Student: What surface does this nanobody cover?

Tutor: It covers a patch of strands, loops and short helices, mixing hydrophobic and acidic residues, on the lipoyl-binding domain of glycine cleavage system H protein from Gloeobacter violaceus. All structures and outcomes here are computed, with nothing measured in a lab.

Student: The target sequence is TVVVGVTSYAVDQLGDIVFVSLPEEGDRINRGDSFGSIESVKAVEELYAPLSGTVLSVNTVAVEDPALIGSDPYGDGWLIKVR

The starting binder is EVQLVESGGGVVQPGGSLRLSCAASGFTFDTYVMYWYRQAAGIERELIATITVVGRTIYVDSVKGRFTISRDNSENTMYLQMNSLRAEDTGLYYCARKSVYRGRKDYWGQGTLVTVSS

In silico complex, binder last:
């Protein structure tokens, strides 16, 4: 199981995060393809899959409060878990 | 059926105030992040403010200090209090529920028109 999120560098570039669009549990993602998008007050960016696999879970806490992605990108701000 | 209905738009003078409402139905309102966008003629629709499930508010710089977003979950209604209005605030104001899942659609209201002119 692999945990996918954004780096602190990406957070610094984006600013205040307001929205994230993610795959659903059971969806297949392919390395190098967009698996979702992230929106801040400044920009909308595509999120690219670092590996291929099947989505096991989605961080509903981050979906409900996207600022968590920016404040804790390596902890509670994770996006998806993949097998 | 998901519905979002904006109201409260109108014509005001510069420096004036308006309060917009977004009445929501057809979904569990208190579990969604809600958004206000606006669209001026010839310009793409732009985000202006958002209010999260936990009540956190975020504003674009152009409206900070002048606009206040709020929500009343018991009434399934989101509000935008707009103060110190300027001519550049003129536009069609939309509330939105954006889909957090790829391939599912966003829901938008019909918009309410705000005109700021002397």
């Amino acid at each position: 199981t692999v945990v996918v999120g954004v780096t602190s560098y990406a957070v610094d570039q984006l600013g205040d995060i307001v929205f994230v669009s993610l795959p659903e549990e059971g969806d297949r993602i392919n390395r190098g393809d967009s698996f979702g998008s992230i929106e801040s007050v400044k920009a909308v960016e595509e999120l690219y899959a670092p590996l291929s696999g099947t989505v096991l879970s989605v961080n509903t806490v981050a979906v409900e409060d996207p600022a968590l992605i920016g404040s804790d990108p390596y902890g509670d701000g994770w996006l998806i878990k993949v097998r | 059926e998901v519905q979002l209905v904006e109201s409260g738009g109108g014509v005001v003078q510069p420096g004036g105030s308006l309060r917009l409402s977004c009445a929501a139905s057809g979904f569990t309102f208190d579990t969604y992040v809600m958004y206000w966008y606006r669209q001026a003629a010839g310009i793409e629709r732009e985000l202006i403010a958002t209010i999260t499930v936990v009540g956190r508010t975020i504003y674009v710089d152009s409206v900070k200090g002048r606009f206040t977003i709020s929500r009343d979950n018991s009434e399934n209604t989101m509000y935008l209090q707009m103060n110190s209005l300027r001519a550049e605030d003129t536009g069609l104001y939309y509330c939105a529920r954006k889909s957090v899942y790829r391939g599912r659609k966003d829901y938008w209201g019909q918009g309410t028109l705000v005109t700021v002119s002397s």

Each variant is compared with the best so far, the parent sequence. What does p.Tyr101Leu do in the binder's CDR3?

Tutor: It is computed to be unfavorable. Leucine touches target Glu24 as tyrosine does, but binder Arg104 loses its salt bridge to that glutamate, which may explain the drop.

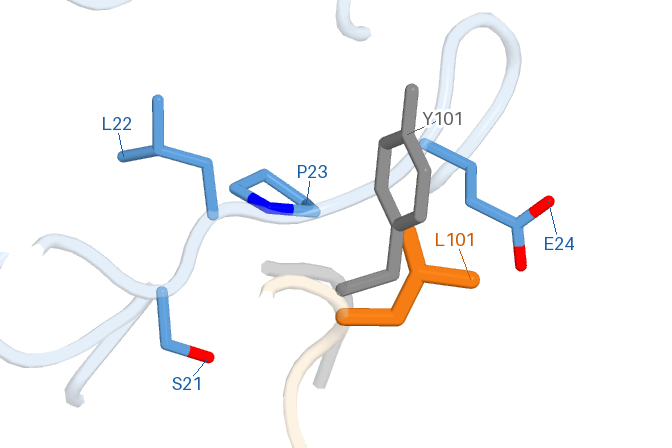
The p.Tyr101Leu swap, with the old side chain gray, the new one orange, and target residues including Glu24 blue. The close-ups each come from a single predicted structure, whose polar contacts are dashed; a bond that most other predictions lack is treated as absent in the text.

Student: And p.Ile58Val in CDR2?

Tutor: Predicted binding is weaker. The shorter valine keeps target Val18 and adds Asp16, but binder Tyr35 stops packing against Val18, and binder Val53 loses target Glu64. The cost seems indirect.

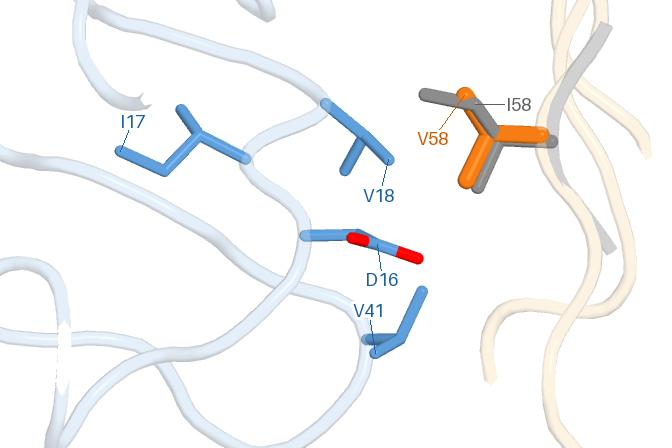
The p.Ile58Val swap beside target Asp16 and Val18.

Student: What about p.Arg56Tyr, also in CDR2?

Tutor: It scores below the parent sequence. Arginine forms a salt bridge with target Asp65 and rests against Ala67. Tyrosine lacks the charge for that bridge, a plausible cause, though this variant cannot be placed reliably.

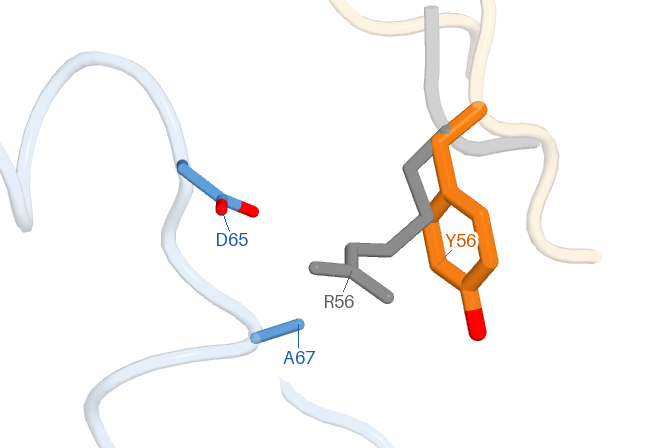
The p.Arg56Tyr swap with target Asp65 and Ala67.

Student: And nearby p.Val53Ala?

Tutor: It is predicted to be harmful. Valine lies against target Glu64, and their backbones share a hydrogen bond. Alanine only grazes that residue, perhaps being too small to seat the loop.

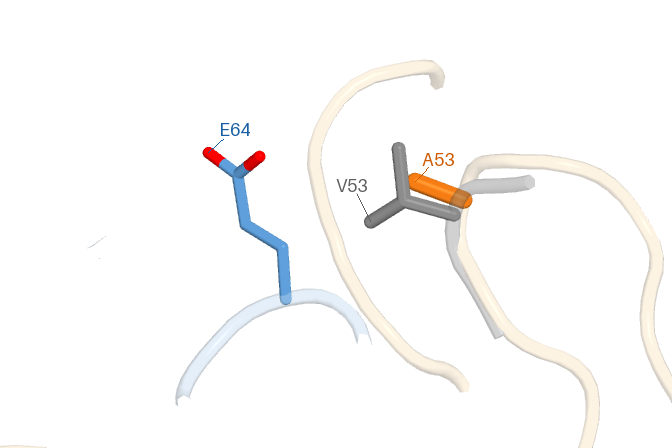
The p.Val53Ala swap beside target Glu64.

Student: Suppose p.Val53Leu comes with p.Lys98Arg and p.Arg102Ile in CDR3?

Tutor: Together they are predicted to be harmless, scoring about level, so the parent sequence stays. Leu53 touches target Glu64 without the backbone bond, and Arg98 keeps lysine's contacts. Ile102 holds target Leu22 but trades Ser34, Phe35 and Gly36 for Pro23. Gains and losses could be cancelling.

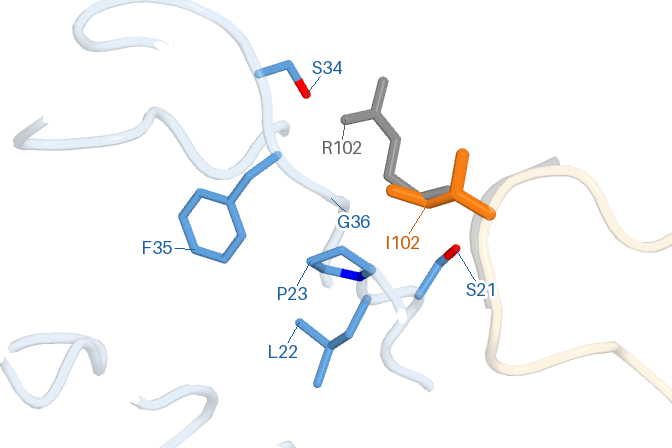
The p.Arg102Ile swap with target Leu22, Pro23 and Phe35.

Student: How does p.Tyr101Arg fare?

Tutor: It scores slightly above the parent sequence and is carried forward. Arginine still lies against target Glu24 and adds a salt bridge to it, suggesting that positive charge suits this acidic loop.

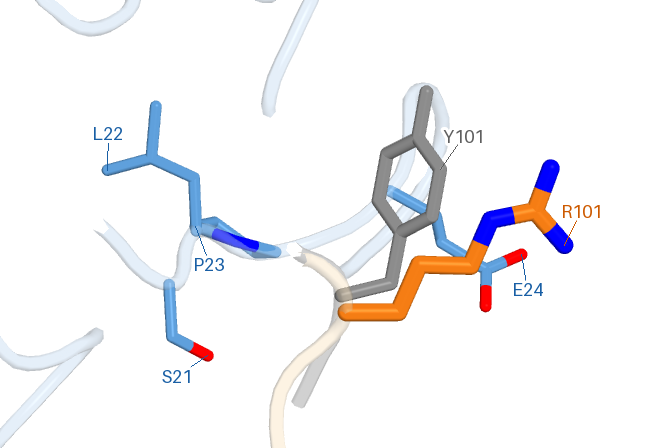
The p.Tyr101Arg swap near target Pro23 and Glu24.

Student: And next door, p.Val100Tyr?

Tutor: Predicted binding is stronger, so this swap is kept too. Like valine, tyrosine bonds backbone to backbone with target Leu22 and touches Val63. Its ring may cover this hydrophobic surface better, but the unchanged contacts leave the reason open.

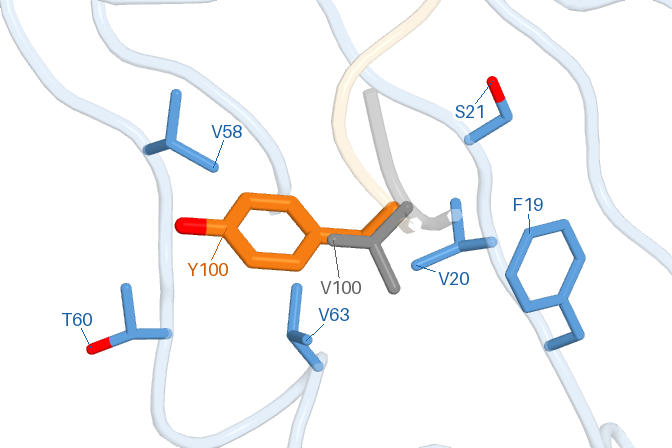
The p.Val100Tyr swap with target Val58 and Val63.

Student: What about p.Val53Ile and p.Val54Arg in CDR2, plus p.Lys98Arg?

Tutor: The set is computed to be unfavorable. Ile53 loses the backbone bond to target Glu64, and Arg54 gives up valine's contact with target Asp65 without finding a stable partner. Arg98 preserves lysine's contacts, so CDR2 is the likelier culprit, though no swap is isolated.

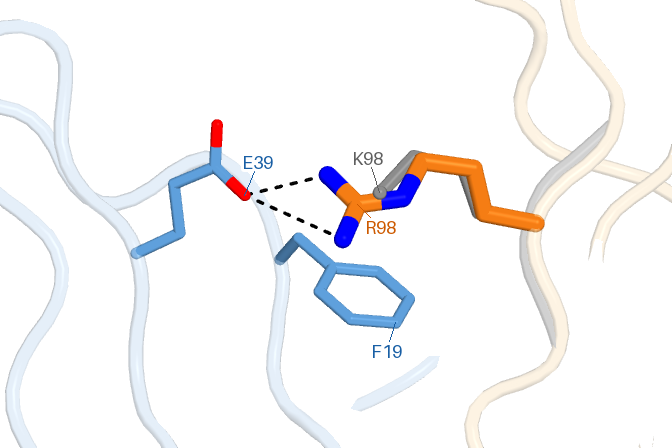
The p.Lys98Arg swap with target Phe19 and Glu39.

Student: And p.Thr50Tyr in CDR2 with p.Arg101Ser and p.Arg102Leu?

Tutor: Predicted binding is far weaker. In the parent sequence, Thr50 meets target Val18, Arg101 meets Glu24, and Arg102 meets Leu22, Ser34 and Phe35. The variant has no dependable modelled arrangement, so crowding by tyrosine and loss of positive charge are only possibilities.

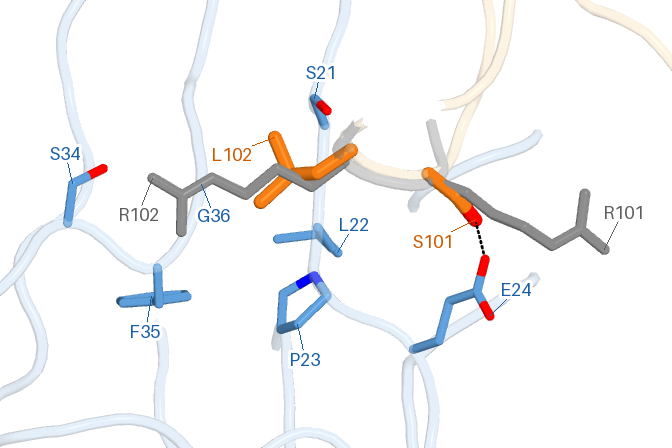
The p.Arg101Ser and p.Arg102Leu swaps near target Leu22, Glu24 and Phe35.

Student: What happens with p.Asp30Ser in CDR1, plus p.Lys98Arg and p.Gly103Arg in CDR3?

Tutor: The combination is predicted to be helpful and becomes the parent sequence. Position 30 has no lasting target contact either way, and Arg98, like lysine, touches target Phe19 and pairs with Glu39. Arg103 forms salt bridges with target Glu24 and Asp27, where glycine has no steady partner. Those bridges are a likely explanation, but the credit belongs to the set.

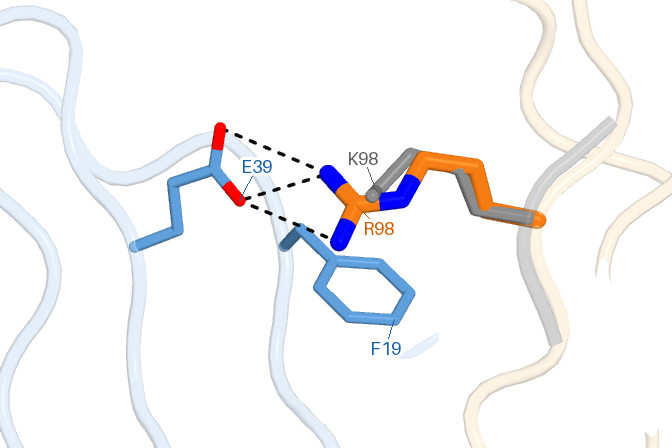
The p.Lys98Arg swap beside target Phe19 and Glu39.

Student: From there, what does p.Arg102His do?

Tutor: It scores slightly below the parent sequence. Histidine keeps target Leu22 and Pro23 but loses Ser34, Phe35 and Gly36, probably because it lacks arginine's reach.

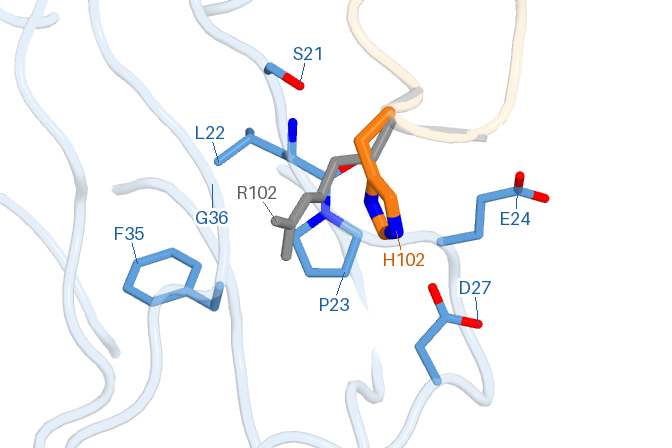
The p.Arg102His swap with target Leu22, Pro23 and Phe35.

Student: And p.Ser99Tyr, in the same loop?

Tutor: It is computed to be unfavorable. Either side chain only brushes target Phe19, while binder Arg102 loses its hydrogen bond to target Ser34 and its packing against Phe35. The added bulk may disturb the loop.

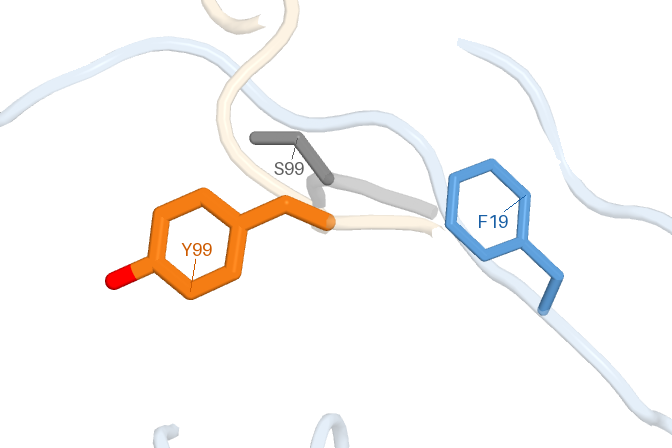
The p.Ser99Tyr swap beside target Phe19.

Student: How about p.Val54Arg, p.Arg102Val and p.Arg103Gly together?

Tutor: That variant scores far below the parent sequence. Arg54 loses target Asp65, Val102 retains only target Leu22, and Gly103 cannot bridge to target Glu24 and Asp27. Each loss could contribute.

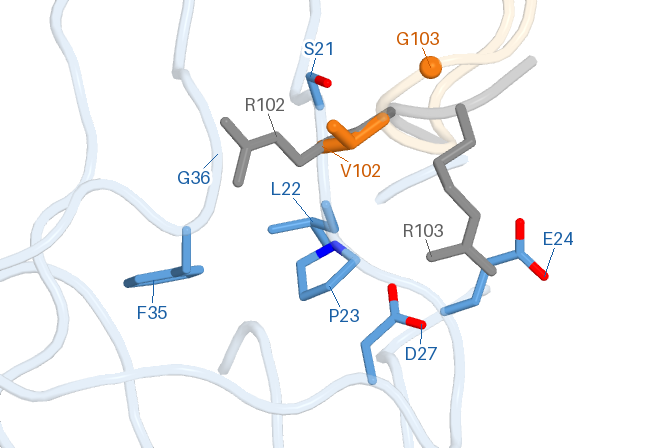
The p.Arg102Val and p.Arg103Gly swaps near target Leu22, Glu24 and Asp27.

Student: And p.Arg102Val alone?

Tutor: Predicted binding is weaker. Short valine only skims target Ser21 and Leu22, giving up arginine's hydrogen bonds and packing. The drop is smaller than in the previous variant, suggesting that the other swaps there jointly add harm.

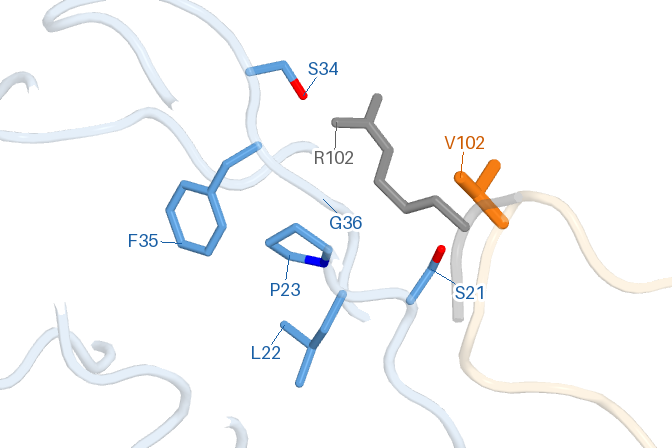
The p.Arg102Val swap with target Ser21, Leu22 and Phe35.

Student: Which design is best overall?

Tutor: The one carrying p.Asp30Ser, p.Lys98Arg, p.Val100Tyr, p.Tyr101Arg and p.Gly103Arg. It scores far above the start, and its interface is confidently predicted.

Its sequence is EVQLVESGGGVVQPGGSLRLSCAASGFTFSTYVMYWYRQAAGIERELIATITVVGRTIYVDSVKGRFTISRDNSENTMYLQMNSLRAEDTGLYYCARRSYRRRRKDYWGQGTLVTVSS

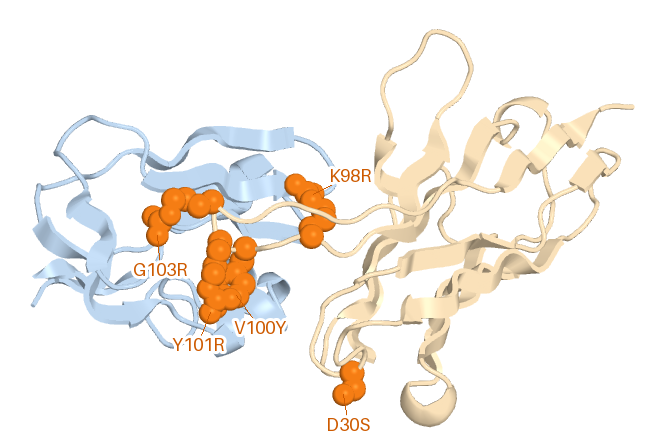
The final complex, with the target pale blue, the binder pale orange, and side chains that differ from the start as orange spheres.

Student: So what does this target want from a binder?

Tutor: The predictions favor a positively charged CDR3 facing the target's acidic residues: Arg101 beside Glu24, Arg103 pairing with Glu24 and Asp27, and lysine or arginine at 98 pairing with Glu39. They also favor aromatic Tyr100 against target Val58 and Val63, and a long Arg102 reaching target Ser34 through Gly36, with both binder residues bonded to the backbone of target Leu22.

Elsewhere they favor the starting residues: binder Tyr35, Thr50 and Ile58 around target Val18, compact valines at 53 and 54 against target Glu64 and Asp65, and Arg56 pairing with Asp65. They argue against trimming binder positions 53, 58 or 102 in isolation, and against tyrosine at 56 or 99 and leucine at 101. Added charge seems useful only where it finds a partner, which arginine at 54 does not.